Designing a nanobody against a Streptomyces DUF2795 protein

The target is the DUF2795 domain-containing protein from Streptomyces sp. WMMB 322: MSMDVTRLEIARHLEPLFAHGGTADRDALLRAVSASRPEVAQVLGQLPVRQFTSLRQIWEYLPQVPIGL

The starting nanobody, numbered sequentially along its chain: QVQLQESGGGLEQPGGSLRLSCATSGVIGEILLIGWYRQAPGKQRELVATFILTSDIYYADFVEGRFTISRDNAKNTVYLQMNGLRPEDTAVYYCHAKIEDAATGREYHYWGQGTQVTVSS

Computed backbone of the complex, before any changes:
């Protein structure tokens, strides 16, 4: 299940949160993930509790997540 | 019909620079990925850099900060600025796009014809 999660899929869920200069903490990122994709929520649970100002900032905490080619 | 057309390749010396361009046309749908792969003789094609959706970016580790991907939406063009070129960067560079078709929701891959980059002393 978690091996199916990709950066592309995470970006599809989370990019809207960062539109127009938006910021989000981990809890906001988790709330943005629909219940239909619990695998994404599981991956995002690995993130530290901090404020994120762009989607790119999460990848240092998720280095093994593939692009989604 | 989606078309990707690369340009900007050529011969350069180590430490030199090149800027590759990929003009896109015929896109009806959402570009999910757009970026650059390369293939050296006898090697598998490998990802160099790509946009993920509109603004997120991935670079392969071997780029080591030397290349920068960018885009100009008004010109429908994606660029790869290549600085600090090394002989091991010698390859055919391909523009690649993964696009979700608006009518069907299916995802398709598109490739350009490639542009040769050669780095030699």
């Amino acid at each position: 299940m978690s091996m199916d999660v990709t950066r592309l899929e995470i970006a599809r869920h989370l990019e809207p949160l960062f539109a127009h200069g938006g910021t989000a903490d981990r809890d906001a990122l988790l709330r943005a993930v629909s219940a239909s994709r619990p695998e994404v929520a599981q991956v995002l649970g690995q993130l530290p509790v901090r404020q994120f100002t762009s989607l790119r900032q999460i990848w240092e905490y998720l280095p093994q997540v593939p692009i989604g080619l | 019909q989606v078309q990707l057309q690369e340009s900007g390749g050529g011969l350069e010396q180590p430490g030199g620079s090149l800027r590759l361009s990929c003009a896109t046309s015929g896109v009806i749908g959402e570009i999910l990925l757009i970026g650059w792969y390369r293939q050296a003789p006898g090697k598998q094609r490998e990802l160099v850099a790509t946009f993920i959706l509109t603004s997120d970016i991935y670079y392969a580790d071997f780029v080591e900060g030397r290349f920068t991907i960018s885009r100009d939406n008004a010109k429908n063009t994606v660029y790869l600025q290549m600085n600090g070129l090394r002989p091991e960067d010698t390859a055919v560079y391909y523009c690649h796009a993964k696009i979700e078709d608006a009518a069907t929701g299916r995802e398709y891959h598109y490739w350009g014809q490639g542009t040769q980059v050669t780095v030699s002393s």

All structures and binding outcomes here are computed predictions, not measurements.

1. Q: What happens to binding when the nanobody carries the CDR1 mutation leucine 32 to phenylalanine? A: Binding is predicted to deteriorate. Leucine rests against target Leu8, while phenylalanine also reaches Arg12. The binder's Glu30 and Glu100 lose their salt bridges to that arginine, and its Ile52 leaves target Arg7. The larger ring may crowd Arg12 away from its partners. The starting design remains the template on which variants are built.

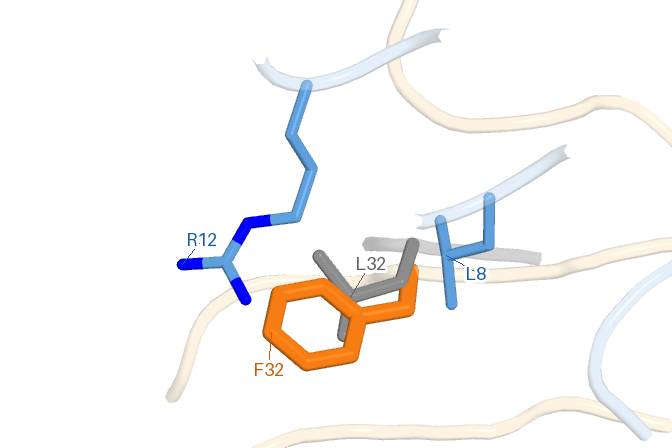
Leucine 32 to phenylalanine beside target Leu8 and Arg12, with the old side chain gray, the new one orange and target residues blue. Here and below, any dashes link polar atoms that lie close in one sampled model; the description keeps to bonds found in a majority of the models.

2. Q: Would threonine 54 to arginine, in CDR2, make the binder better? A: Probably not; predicted binding looks about unchanged. Threonine hydrogen-bonds to target Glu15 through its backbone and side chain. Arginine keeps the backbone bond and lies against Glu15, but forms no salt bridge despite the opposite charges. The template keeps threonine.

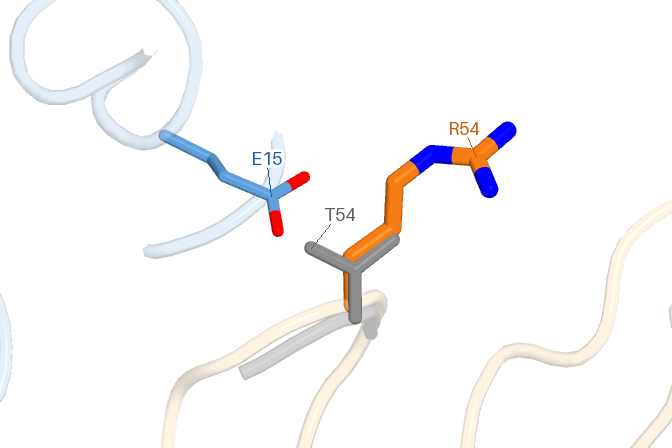
Threonine 54 to arginine beside target Glu15.

3. Q: Will the target be bound less tightly after aspartate 56 to arginine in CDR2? A: Yes, far less tightly, by prediction. Aspartate sits against target Leu55 and Trp59 and hydrogen-bonds to the tryptophan. The variant cannot be placed reliably, so its contacts are unknown, but a long, positive side chain plausibly fits poorly near target Arg7 and Arg56. Aspartate stays.

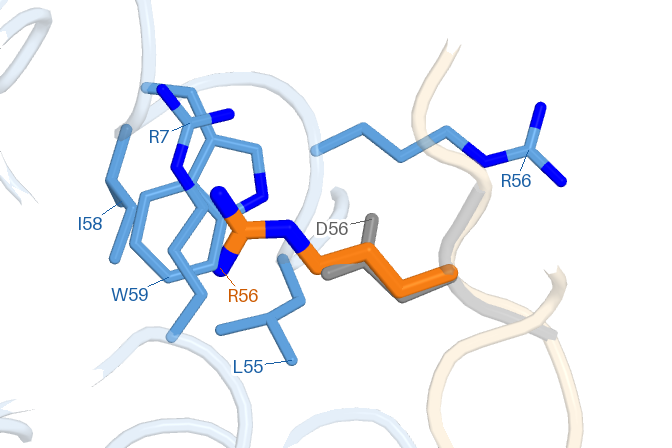
Aspartate 56 to arginine, overlaid on the template's pose, with target Arg7, Leu55, Arg56, Ile58 and Trp59.

4. Q: Suppose we introduce histidine 109 to tyrosine in CDR3: what happens to binding? A: Predicted binding stays put. Histidine only grazes target Leu69. Tyrosine settles against it, as does the binder's framework Leu47, yet this extra contact with the target's last residue brings no clear benefit. The mutation is not kept.

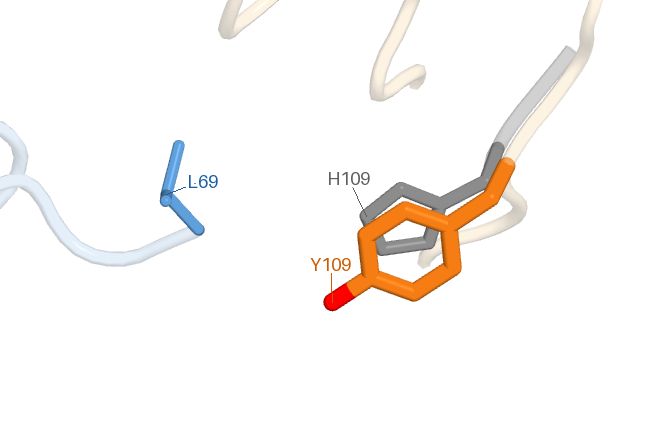
Histidine 109 to tyrosine beside target Leu69.

5. Q: Does the CDR2 variant isoleucine 52 to phenylalanine retain, exceed or fall short of the template's binding? A: It is predicted to fall short. Isoleucine nestles among target Arg7, Leu8 and Ile67. Phenylalanine yields no dependable model of the complex, so we can only infer that the ring is too bulky for this space. Isoleucine stays.

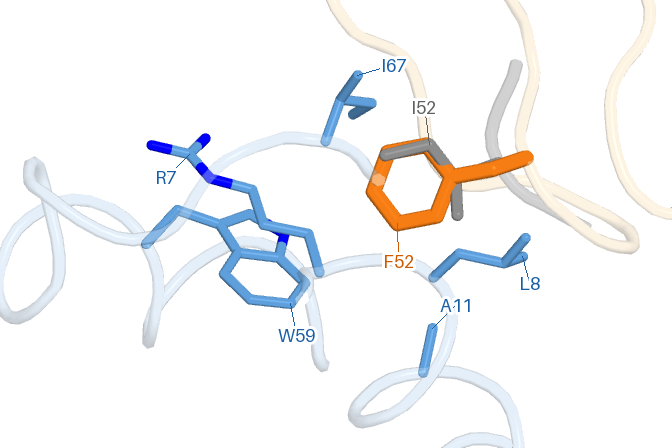
Isoleucine 52 to phenylalanine among target Arg7, Leu8, Ala11, Trp59 and Ile67.

6. Q: What happens to binding when CDR2 carries serine 55 to leucine? A: Predicted binding improves. Serine offers a backbone hydrogen bond to target Arg56. Leucine makes one to target Glu15 and also lays its side chain against Glu15 and Phe18, probably covering nonpolar surface that serine leaves exposed. This variant becomes the template.

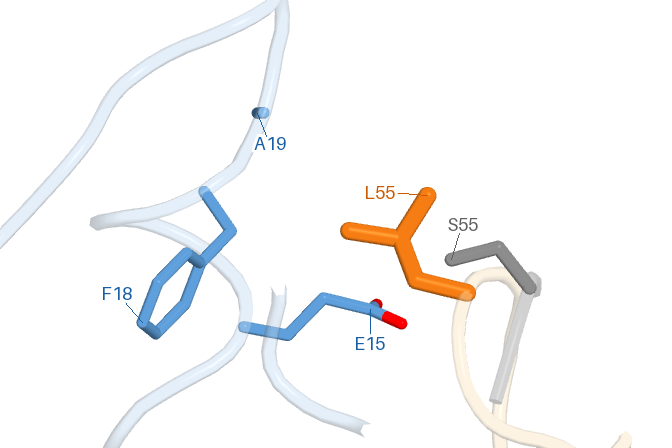
Serine 55 to leucine beside target Glu15, Phe18 and Ala19.

7. Q: Would aspartate 56 to glutamine make the binder better? A: Probably not; predicted binding looks worse. Glutamine keeps the contact with target Leu55 and the hydrogen bond to Trp59, and adds a bond to the target's Arg56 backbone. Binder Tyr37 and His109 reach target Leu69, and binder Tyr58 reaches Arg7, but the binder's Leu55 comes off target Phe18. Together with the arginine result, this suggests that aspartate's short reach or negative charge matters, and the template keeps it.

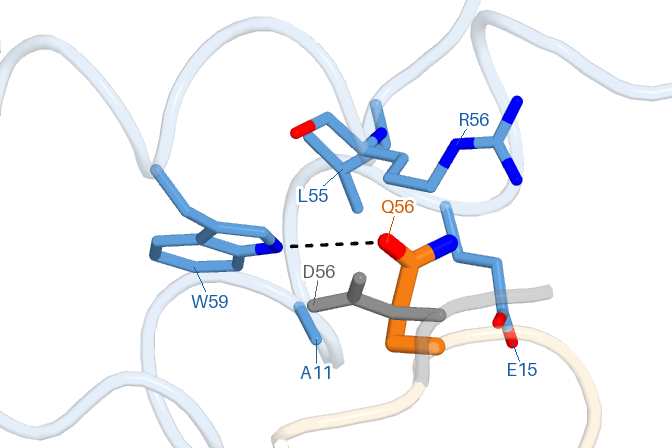
Aspartate 56 to glutamine with target Ala11, Glu15, Leu55, Arg56 and Trp59.

8. Q: Will the target be bound less tightly after histidine 109 to arginine? A: No, about equally tightly in the model. Arginine replaces histidine's glancing touch on target Leu69 with a hydrogen bond to that residue's backbone. As with tyrosine, a firmer contact from this position seems to add little, so histidine remains.

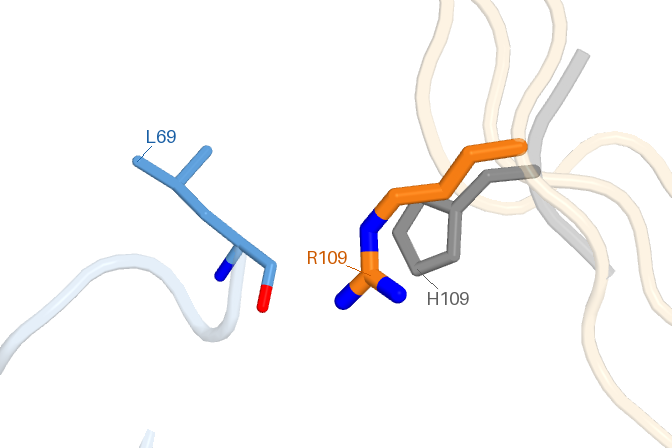
Histidine 109 to arginine beside target Leu69.

9. Q: If we introduce lysine 98 to asparagine in CDR3, what happens to binding? A: Predicted binding decreases. Lysine hydrogen-bonds to the backbone of target Gly68, whereas asparagine, probably too short, makes no lasting contact. A new contact between binder Tyr37 and target Leu69 does not make up the difference. Lysine stays.

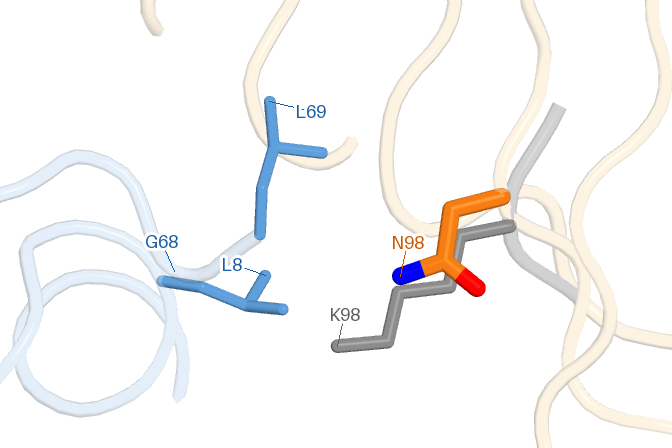
Lysine 98 to asparagine with target Leu8, Gly68 and Leu69.

10. Q: Does the CDR3 variant glutamate 107 to aspartate retain, exceed or fall short of the template's binding? A: It is expected to roughly retain it. Neither residue touches the target consistently, and the mutation shortens the side chain without changing its charge. The template is unchanged.

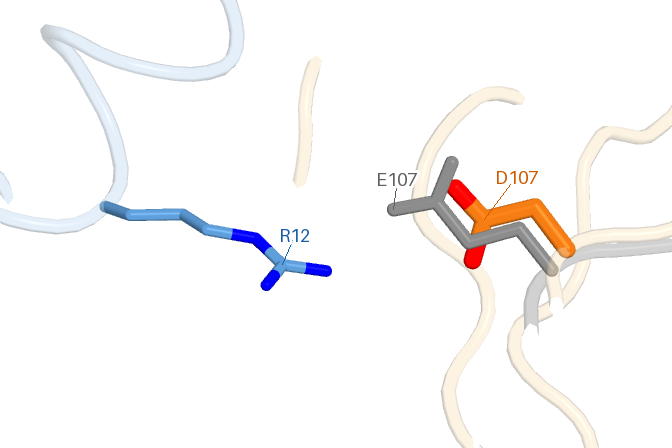
Glutamate 107 to aspartate, shown with target Arg12.

11. Q: What happens to binding when CDR2 carries tyrosine 58 to tryptophan? A: Predicted binding improves. Each ring leans on target Ile67, and binder Asp56 loses its contact with target Leu55, so the contacts alone do not explain the gain. The broader tryptophan ring may cover the nonpolar isoleucine better. This variant becomes the template.

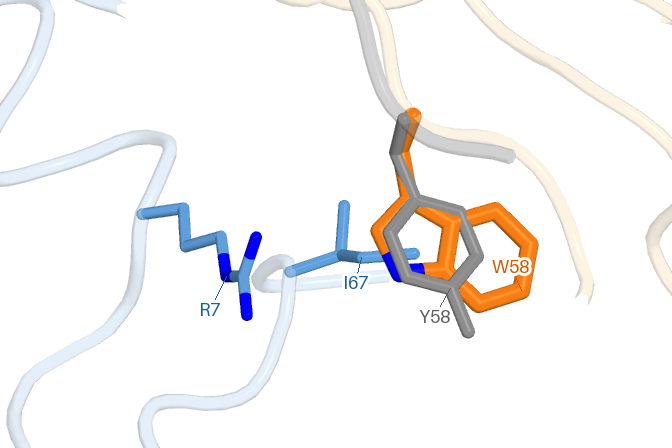
Tyrosine 58 to tryptophan with target Arg7 and Ile67.

12. Q: Would leucine 53 to lysine, in CDR2, make the binder better? A: Probably not; predicted binding looks about the same. Leucine touches target Leu8, Ala11, Arg12 and Glu15. Lysine keeps all but Arg12 and forms a salt bridge with Glu15, while binder Glu107 pairs with Arg12. The new charge pairs may only offset the lost packing and the cost of drawing charges out of water. Leucine stays.

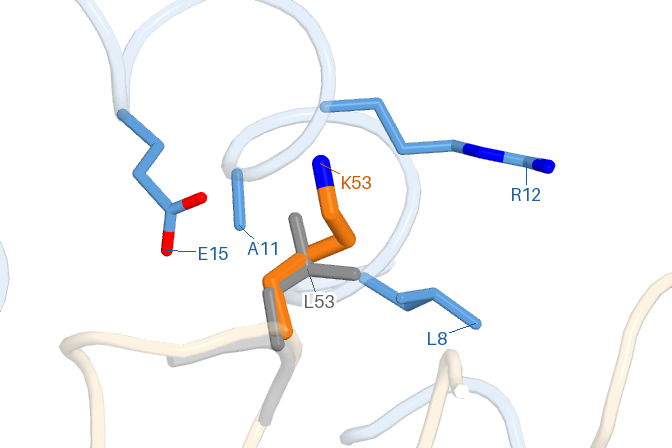
Leucine 53 to lysine among target Leu8, Ala11, Arg12 and Glu15.

13. Q: Will the target be bound less tightly after leucine 33 to isoleucine in CDR1? A: No, more tightly, according to the prediction. Leucine presses on target Ile67 and Leu69, while isoleucine only brushes Leu8, Ile67, Gly68 and Leu69. Lighter contact does not account for the gain; perhaps branching nearer the backbone suits the loop's shape. This variant becomes the template.

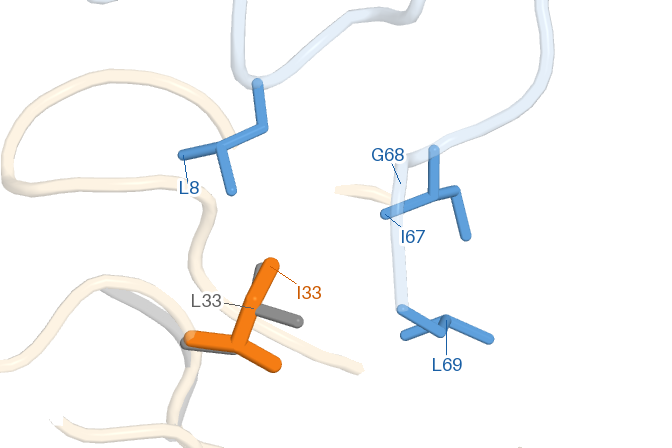
Leucine 33 to isoleucine with target Leu8, Ile67, Gly68 and Leu69.

14. Q: Suppose we change tryptophan 58 back to tyrosine: what happens to binding? A: Predicted binding decreases. Tyrosine keeps the contact with target Ile67 and adds Arg7. Binder Asp56 also forms a salt bridge with Arg7, and binder Ile33 settles on target Leu69. These additions do not explain the decline, but it agrees with the earlier preference for tryptophan, which stays.

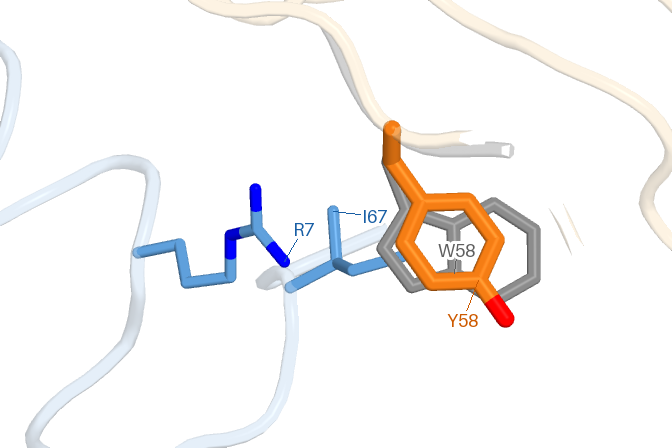
Tryptophan 58 to tyrosine with target Arg7 and Ile67.

15. Q: Does the tryptophan 58 to phenylalanine variant retain, exceed or fall short of the template's binding? A: In the model it falls short. Phenylalanine also rests on target Ile67, and binder Ile33 again gains contact with target Leu69. Since the smaller ring does worse with or without a hydroxyl, tryptophan's size is the likelier advantage. The template keeps it.

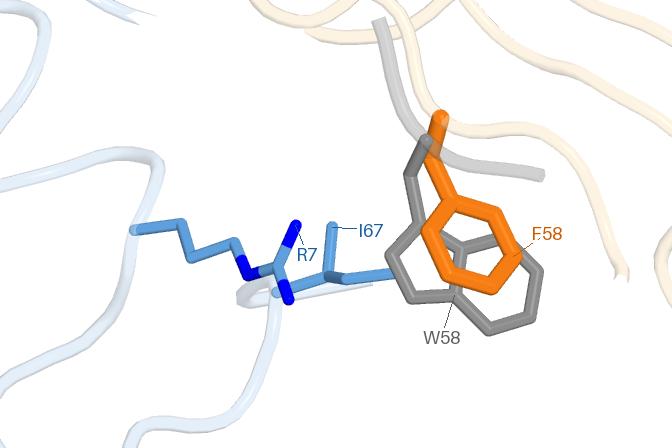
Tryptophan 58 to phenylalanine with target Arg7 and Ile67.

16. Q: What happens to binding when the binder carries threonine 54 to aspartate? A: Predicted binding deteriorates sharply. Threonine's hydrogen bonds to target Glu15 vanish, and aspartate finds no stable partner. Binder Leu53 loses its contact with Glu15, and binder Leu55 its backbone bond to it. That leucine now touches target Ala11 and Leu55, and binder Asp56 touches target Arg56. Because arginine is tolerated at 54, repulsion between negative charges is the likely cause. Threonine stays.

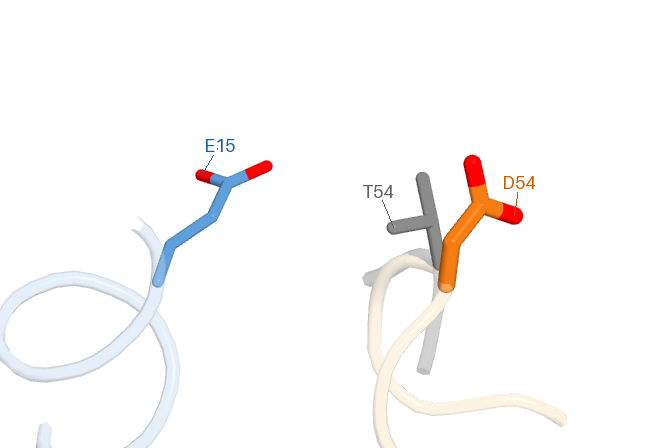
Threonine 54 to aspartate with target Glu15.

17. Q: Would changing the binder's leucine 55 back to serine make it better? A: Probably not; predicted binding looks worse. In this template, leucine lies against target Glu15, Phe18 and Ala19, with backbone hydrogen bonds to Glu15 and Arg56. Serine only hydrogen-bonds to Glu15, through backbone and side chain. A polar bond apparently cannot replace the nonpolar cover, so leucine stays.

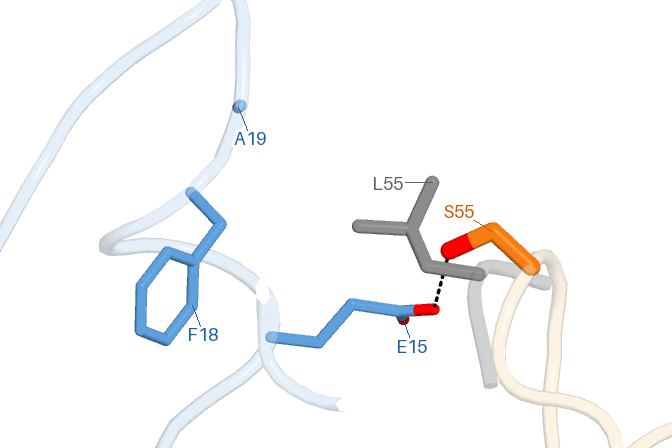
Leucine 55 to serine beside target Glu15, Phe18 and Ala19.

The best design overall carries serine 55 to leucine, tyrosine 58 to tryptophan and leucine 33 to isoleucine. It is predicted to bind far better than the start, with a confidently modelled interface.

Its sequence: QVQLQESGGGLEQPGGSLRLSCATSGVIGEILIIGWYRQAPGKQRELVATFILTLDIWYADFVEGRFTISRDNAKNTVYLQMNGLRPEDTAVYYCHAKIEDAATGREYHYWGQGTQVTVSS

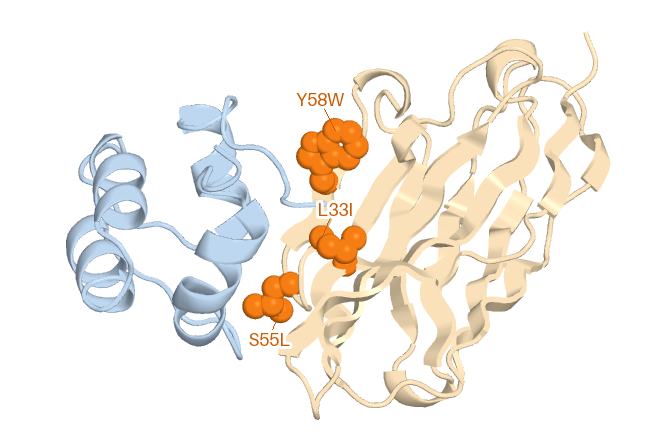
The final complex, with the target pale blue, the binder pale orange and the side chains that differ from the start as orange spheres.

What does this target want from a binder? The predictions favor an interface carried mainly by CDR2. They favor nonpolar side chains of the right size: Ile52 among target Arg7, Leu8 and Ile67, Leu55 over target Phe18 and Ala19, and a broad Trp58 on target Ile67. In CDR1, they prefer Leu32 against target Leu8, and isoleucine over leucine at 33. Binder position 53, lying across target Leu8 to Glu15, accepts leucine or lysine.

Among polar contacts, the models favor a residue at 54 that keeps its backbone bond to target Glu15, a short, acidic Asp56 bonded to target Trp59, and a long Lys98 reaching the target's Gly68 backbone. Binder Glu30 and Glu100 pair with target Arg12 and look worth preserving, though neither is mutated here. The predictions argue against phenylalanine at binder positions 32 and 52, negative charge at 54, serine at 55, arginine or glutamine at 56, smaller rings at 58 and asparagine at 98. The changes tried at 107 and 109 make little predicted difference, a reminder that an added contact need not mean a better design.